# Mutating a minibinder against a clostridial DNA alkylation repair protein

The target is a DNA alkylation repair protein from Clostridia.

Target sequence: MLKDSMQRTDLDRIKRLIINKSWWDSVDSLANIIGILCAKYPELVQNHILSWAESENIWLVRISVLFQLKYKENTDRELLKLIILKNTNNKEFFITKAFGWALREYSMTNKEWVKLFLESNTLQSLSVREASKYL

Starting binder sequence: NNMTAEELLNALERVGKRYTQTEMETGDEEKLARLVAEYRELLEMAMAAEGLTAEQQERLRYYAAMAKDMEFH

A model of the two together, with the target as the first chain:
């Protein structure tokens, strides 16, 4: 995979792959690629990621939650909070699970922020249990 | 037992809903483990079935994705 040669225009091609359900089992690998792309071209967050967070396509929503999964200390935690809280009423299993995964991963970098986030907000119990695994 | 592909897919839907409900409501680990085991057996049978329509293949892919996420902590 030639991640370092990717351009900002490749995001539209990746979005089409996500929308075509035949690529579903690669969606999480695509989230990592999109994370690399958004780190290189931060404007893609405002131009694309925020709209994906409001999509009816559950896989676009899931990617909007997971694209920062490997960012560690570079995680935009206010953005993560915003995206999760926009979708807190969505009971879709793959979205609920994504909240838990993203928060669990970030808790390895900033445990206290994740503890406070979970105390201050109401999420589906699946998300809370997954997010709390290492707390 | 000689379940049809449609019967297996419908069973996967029912067990998957029971799993999701249990996760959302209680998180009862022993009940979840039994549901995962049942789901995996149904999934293996469904994946071995032949002659699935395109619609059935898409449903099967969704259920396989769910099984993967059931293993994820």
């Amino acid at each position: 995979m030639l991640k370092d040669s990717m351009q900002r225009t490749d995001l539209d091609r990746i979005k089409r792959l996500i929308i075509n359900k035949s690529w579903w089992d690669s969606v999480d690998s695509l989230a990592n690629i999109i994370g690399i792309l958004c780190a290189k071209y931060p404007e893609l967050v405002q131009n694309h990621i925020l709209s994906w967070a409001e999509s009816e396509n559950i896989w676009l929503v899931r990617i909007s939650v997971l694209f920062q999964l490997k960012y560690k200390e570079n995680t935009d935690r206010e953005l993560l909070k915003l995206i999760i809280l926009k979708n807190t009423n969505n009971k879709e299993f793959f979205i609920t699970k994504a909240f838990g995964w993203a928060l669990r991963e970030y808790s390895m970098t900033n445990k206290e922020w994740v503890k406070l986030f979970l105390e201050s907000n109401t999420l589906q119990s699946l998300s809370v249990r997954e997010a709390s695994k290492y707390l | 037992n000689n379940m049809t592909a449609e019967e297996l897919l419908n069973a996967l839907e029912r067990v998957g809903k029971r799993y999701t409900q249990t996760e959302m409501e209680t998180g009862d680990e022993e009940k979840l483990a039994r549901l995962v085991a049942e789901y995996r057996e149904l999934l293996e049978m469904a994946m071995a079935a032949e002659g699935l329509t395109a619609e059935q293949q898409e449903r099967l892919r969704y259920y396989a994705a769910m099984a993967k996420d059931m293993e994820f902590h």

All structures and effects on binding described here are computed, and none has been measured.

## Step 1: Gly27→Trp and Ala65→Trp

Binder Gly27 lies in a loop and Ala65 in helix 3, with unknown contacts because the starting design cannot be placed reliably on the target. With two tryptophans, predicted affinity is lower. Placement stays uncertain, leaving the loss unexplained, and the start remains the running best.

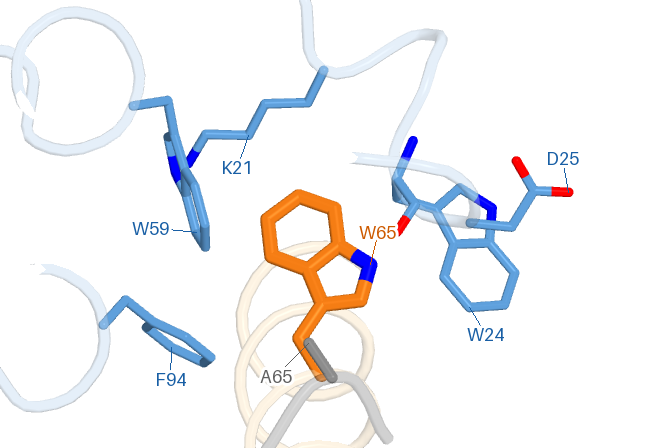
Ala65→Trp, with the old side chain gray, the new one orange and target residues, including Trp24, Trp59 and Phe94, blue. These views use one predicted model apiece and draw its polar contacts as dashes; the text goes by what most predictions agree on, which may be fewer bonds.

## Step 2: Glu23→Met and Met24→Asn

Neither loop residue has known contacts. The pair comes out ahead in the prediction and becomes the running best. The binder now docks in a defined way: Met23 rests against target Leu126 and Glu130 and makes a backbone hydrogen bond with Arg129, while Asn24 hydrogen-bonds to the target backbone at Ser125 and Leu126. Either mutation, or both, may anchor the loop.

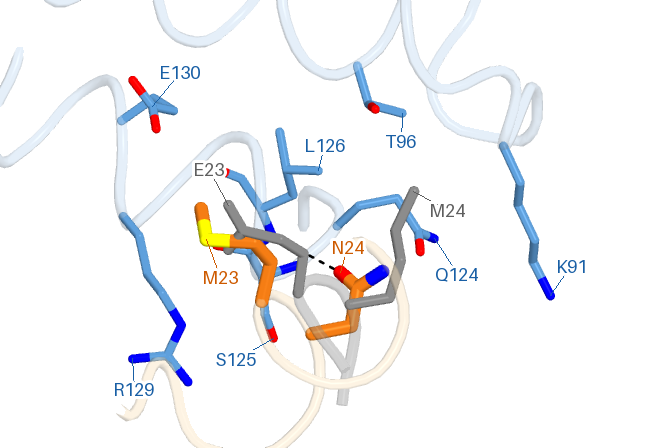
Glu23→Met and Met24→Asn with target Ser125, Leu126, Arg129 and Glu130.

## Step 3: Ala65→Ser and Met66→Arg

In helix 3, Ala65 touches target Phe94, and Met66 touches both Phe93 and Phe94. Predicted affinity decreases sharply, and the mutations are dropped. Reliable docking is lost, plausibly because polar side chains make poor partners for the two nonpolar rings.

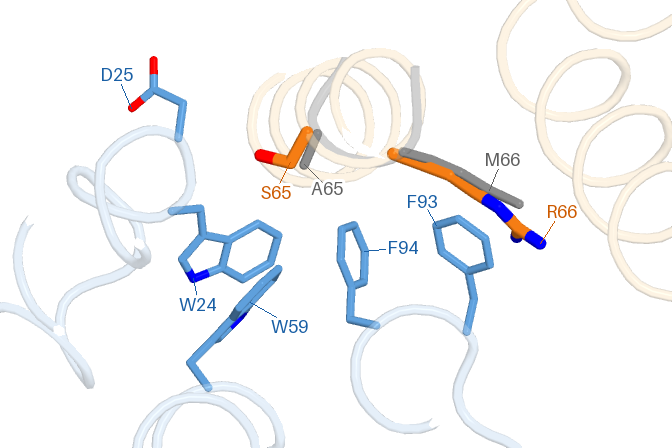
Ala65→Ser and Met66→Arg with target Phe93 and Phe94.

## Step 4: Asp69→Glu and Met70→Gln

Asp69, in helix 3, forms a salt bridge with target Arg62 and contacts Phe93, Phe94 and Lys97, near the like-charged Asp28. Binder Met70 grazes target Phe93 and Lys97. The variant comes out behind in the prediction and is set aside. Glu69 keeps the bridge but loses a backbone hydrogen bond to target Lys97, and Gln70 no longer reaches Phe93; either loss could matter.

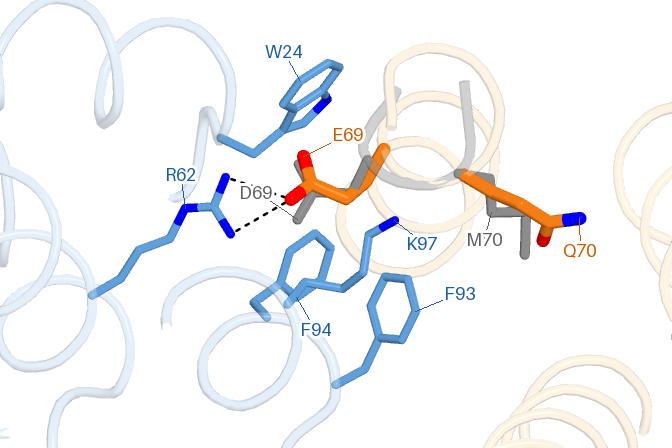
Asp69→Glu and Met70→Gln with target Arg62, Phe93 and Lys97.

## Step 5: Tyr62→Trp and Ala65→Tyr

Both helix 3 residues lie against target Phe94, and Tyr62 also hydrogen-bonds to target Glu92. Predicted affinity is lower, so the running best stands. No dependable binding mode emerges, perhaps because two enlarged side chains crowd the same patch.

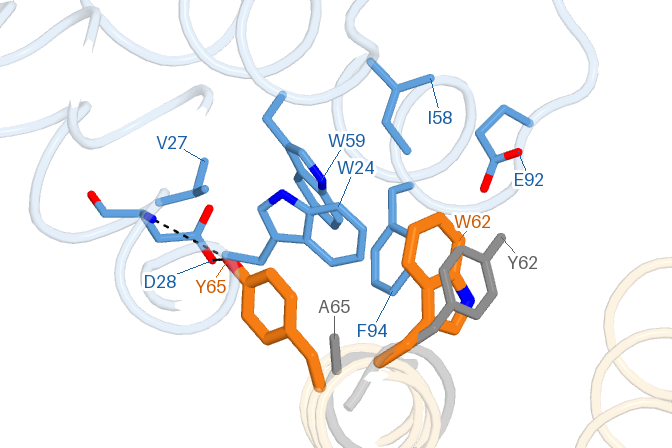
Tyr62→Trp and Ala65→Tyr with target Trp59, Glu92 and Phe94.

## Step 6: Arg61→Leu and Tyr62→Leu

Arg61, in helix 3, leans on target Trp24, while Tyr62 meets target Glu92 and Phe94. Predicted affinity is about unchanged, and neither mutation is kept. Leu61 reaches target Trp23, and Leu62 target Trp59 and Phe94. A salt bridge forms between binder Lys68 and target Asp25 as another breaks between binder Glu58 and target Lys21, so gains may offset losses.

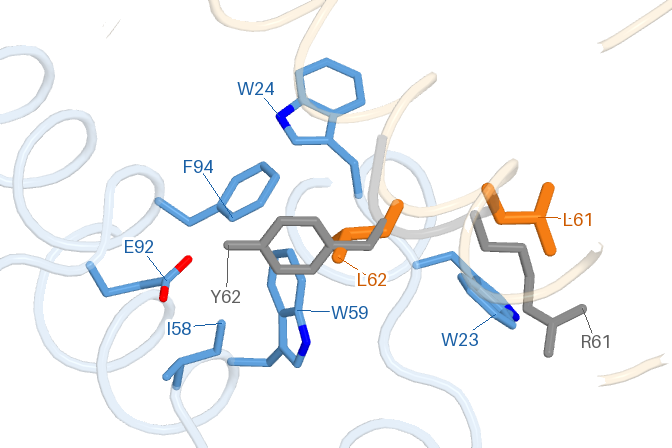
Arg61→Leu and Tyr62→Leu with target Trp23, Trp24, Trp59 and Phe94.

## Step 7: Met70→Ser and His73→Phe

Met70 brushes target Phe93 and Lys97, and the binder's terminal His73 brushes target Lys97, Glu130 and Lys133. This pair comes out far behind in the prediction and is discarded. Docking becomes uncertain, a larger effect than such light contacts explain.

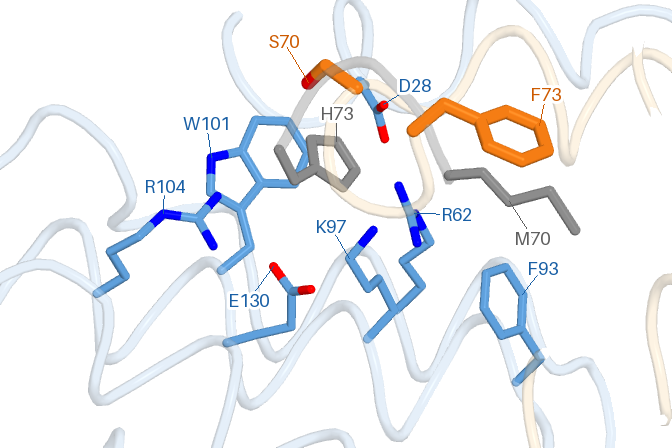
Met70→Ser and His73→Phe, laid onto the earlier design's pose, with target Phe93, Lys97 and Trp101.

## Step 8: Lys68→Arg and Asp69→Glu

Lys68, in helix 3, just reaches target Asp25, and Asp69 pairs with target Arg62. The variant is roughly level in the prediction and is not adopted. Arg68 hydrogen-bonds to the backbone of target Trp24, and Glu69 adds a salt bridge to target Lys97. The cost of ordering longer side chains may cancel these gains.

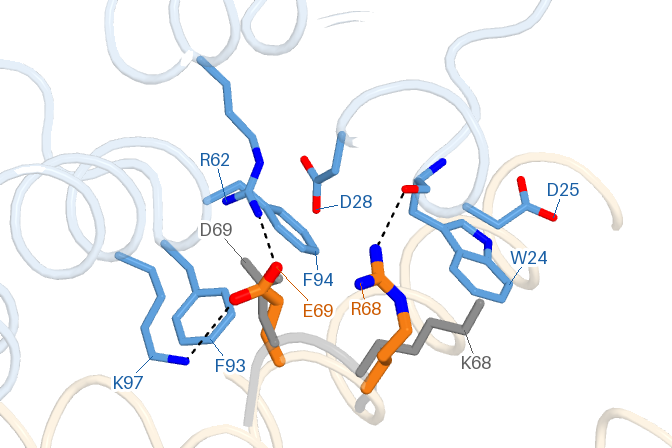
Lys68→Arg and Asp69→Glu with target Trp24, Arg62 and Lys97.

## Step 9: Arg61→Ile

Arg61 rests on target Trp24. With isoleucine, predicted affinity decreases, so arginine stays. Ile61 touches the same ring and binder Tyr62 gains contact with target Glu92, so the contacts offer no clear reason.

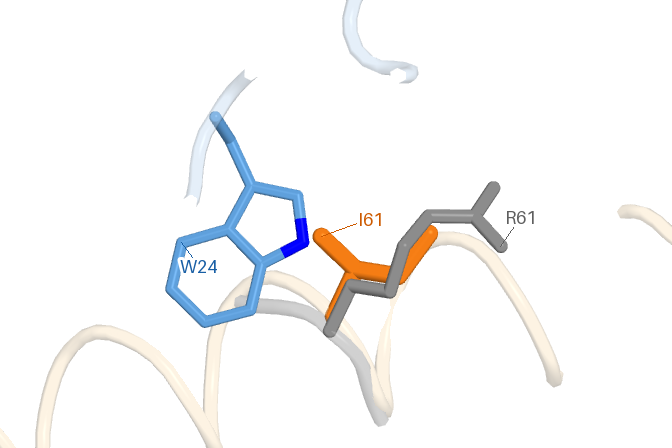
Arg61→Ile with target Trp24.

## Step 10: Lys68→His

Lys68 makes only glancing contact with target Asp25. Predicted affinity is much higher, and His68 joins the running best. Its own contact is just as slight, but its neighbours shift. Asp69 gains a salt bridge to target Lys97 while leaving Phe94, His73 makes a backbone hydrogen bond to that lysine, and Tyr62 settles against target Glu92. The benefit is probably indirect, through the seating of helix 3.

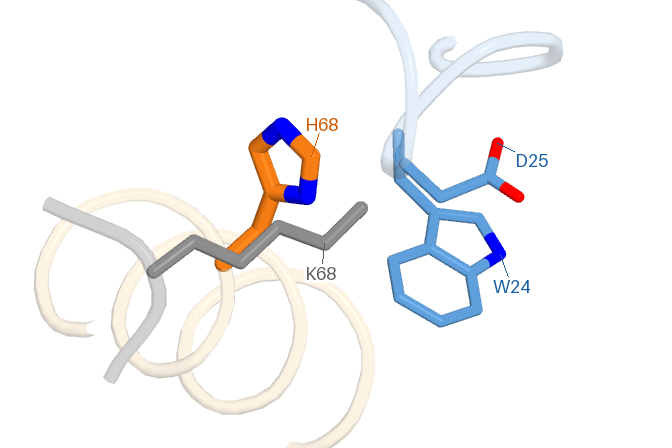
Lys68→His with target Trp24 and Asp25.

## Step 11: Glu58→Ala

Glu58, in helix 3, lies against target Lys21 in a salt bridge. Alanine comes out behind in the prediction and is dropped. It holds no lasting contact, suggesting that the charge pair contributes here.

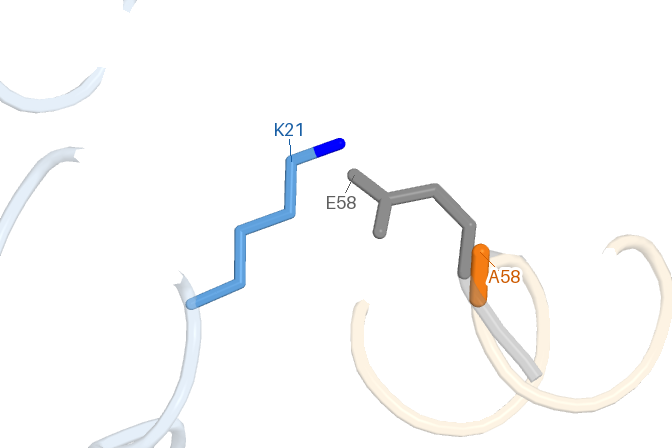
Glu58→Ala with target Lys21.

## Step 12: Arg61→Lys and Asp69→Asn

Arg61 now skims target Lys21 and Trp24, while Asp69 bridges target Arg62 and Lys97. Predicted affinity is far lower, and the running best holds. Lys61 touches target Trp23. Asn69 hydrogen-bonds to the aspartate's partners but, being neutral, forms neither salt bridge. The missing charge is a likely cause, though it is not tested alone.

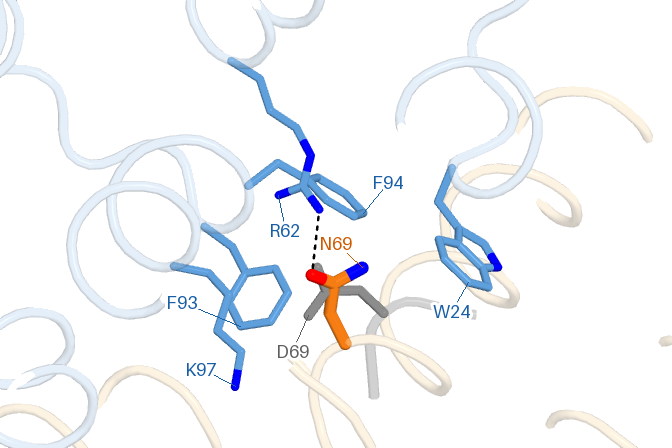
Asp69→Asn with target Arg62, Phe93, Phe94 and Lys97.

## Step 13: Glu25→Gly

Loop residue Glu25 makes a backbone hydrogen bond with target Arg129. Predicted affinity decreases, so glutamate is retained. Glycine preserves that bond, but target Lys97 loses its salt bridge with binder Asp69 and its hydrogen bond with His73. A looser loop may let the whole binder shift.

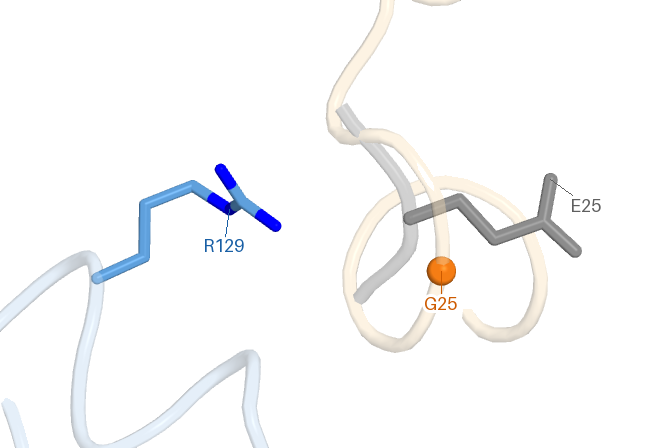
Glu25→Gly with target Arg129.

## Step 14: Glu25→Lys and Ala65→Leu

Glu25 bonds to target Arg129, and Ala65 sits on target Phe94. The variant comes out far behind in the prediction and is discarded. Lys25 keeps the backbone bond and Leu65 adds target Trp59, but Asp69 loses its bridge to target Lys97. That loss, or a positive charge near Arg129, may be responsible.

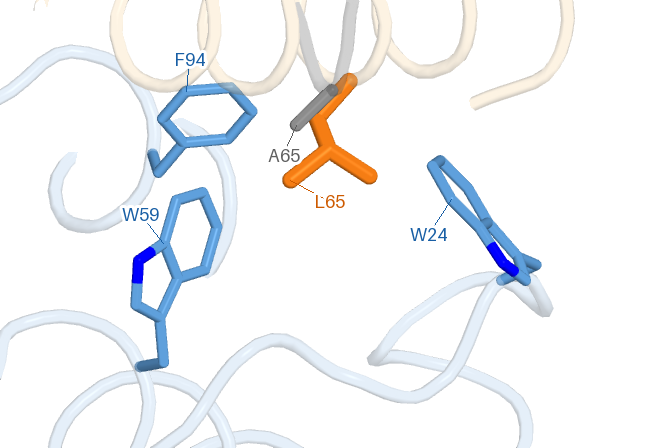
Ala65→Leu with target Trp24, Trp59 and Phe94.

## Step 15: Ala65→Leu and Asp69→Asn

Ala65 contacts target Phe94, and Asp69 pairs with target Arg62 and Lys97. Predicted affinity is lower, and neither mutation carries forward. Leu65 spans target Trp24, Trp59 and Phe94, yet this wider nonpolar contact apparently cannot repay the salt bridges that Asn69 gives up.

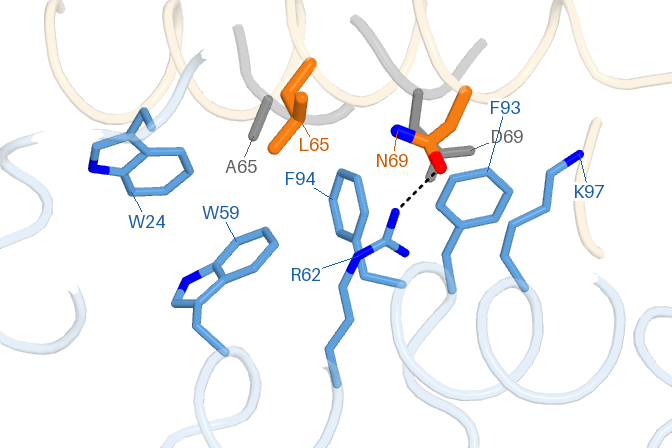
Ala65→Leu and Asp69→Asn with target Trp24, Arg62, Phe94 and Lys97.

## Step 16: Thr26→Tyr and Gly27→Tyr

In the loop, Thr26 makes a backbone hydrogen bond with target Arg129, which Gly27 grazes. Predicted affinity decreases, leaving the running best as it is. Tyr27 lies against the arginine, but Tyr26 finds no stable partner, and Asp69 loses its bridge to target Lys97. The bulky rings may reshape the loop and displace the binder.

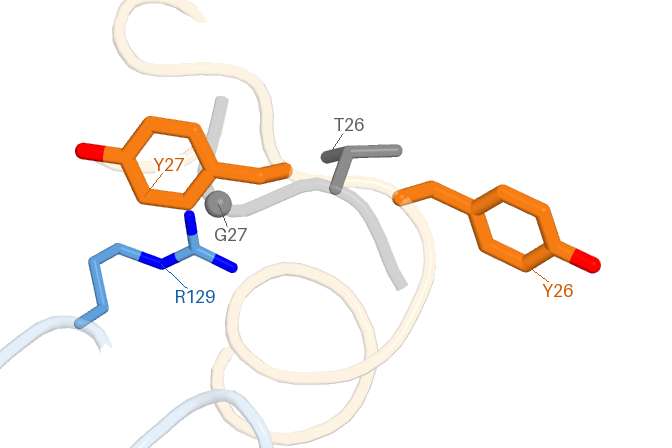
Thr26→Tyr and Gly27→Tyr with target Arg129, the old binder laid onto the new pose.

## Step 17: Thr20→Val

Thr20, in helix 1, lightly contacts target Phe93 and Leu126. Predicted affinity increases, and Val20 enters the running best. Valine fits against Phe93, although binder Asn24 loses a hydrogen bond to the backbone of target Ser125. Exchanging a hydroxyl for a methyl probably suits this nonpolar surface.

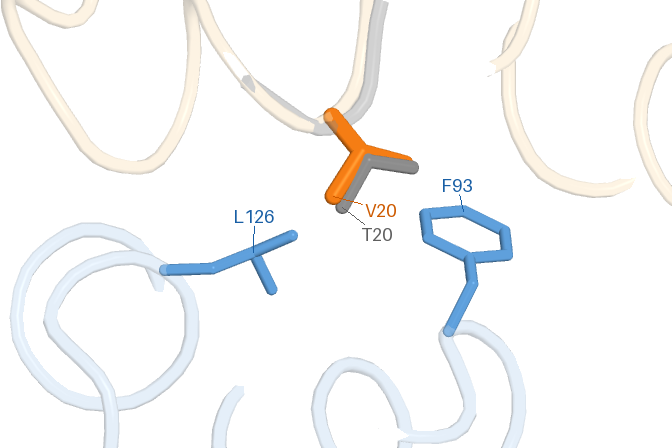
Thr20→Val with target Phe93 and Leu126.

## Step 18: Met23→Pro and Ala65→His

Met23 contacts target Leu126, Arg129 and Glu130, while Ala65 touches target Phe94. The pair comes out ahead in the prediction and is kept. His65 reaches both target Trp24 and Phe94. Pro23 only skims target Arg129, and binder Asn24 and Thr26 lose hydrogen bonds, but Tyr19 now engages that arginine and Val20 adds target Leu126. The gain could come from the rearranged loop, the histidine ring or both.

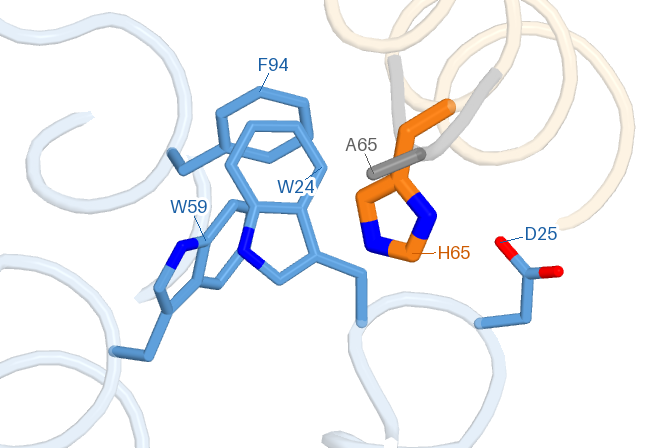
Ala65→His with target Trp24, Trp59 and Phe94.

## The final design

The best design overall carries Thr20→Val, Glu23→Pro (by way of methionine), Met24→Asn, Ala65→His and Lys68→His. Its predicted affinity is far higher than the start's, and its interface is modelled with confidence.

Final binder sequence: NNMTAEELLNALERVGKRYVQTPNETGDEEKLARLVAEYRELLEMAMAAEGLTAEQQERLRYYAHMAHDMEFH

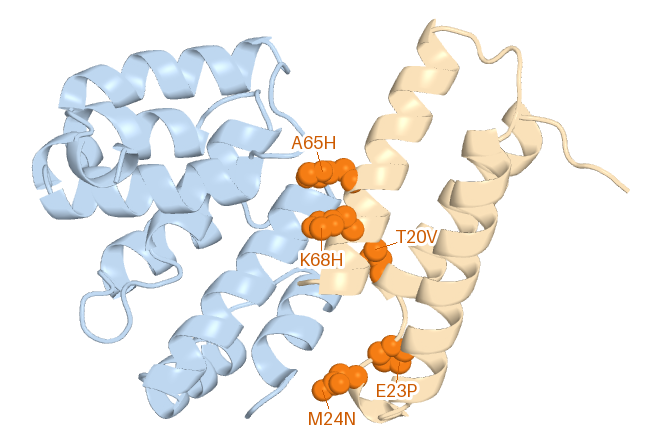
The final complex, with the target pale blue, the binder pale orange and side chains that differ from the start as orange spheres.

## What this target wants from a binder

The predictions favor nonpolar or aromatic cover for the target's rings: binder Tyr19, Val20 and Met66 on Phe93, and binder Tyr62 and His65 on Phe94. They favor an acid at binder position 69, paired with target Arg62 and Lys97. Histidine at 68 and glutamate at 25 and 58 are also preferred, although none is a main contact in the final model. Target Arg129 is held by backbone hydrogen bonds with binder Tyr19 and Thr22 and by contact with Asn24 and Leu32, while binder His73 meets target Trp101 and Arg104.

The predictions disfavor isoleucine at binder position 61 and glycine at 25. Paired mutations also suggest avoiding a neutral residue at 69, arginine at 66, lysine at 25, large rings at 26 and 27, and Ser70 with Phe73. Position 65 never changes alone, and its results support no simple rule about size.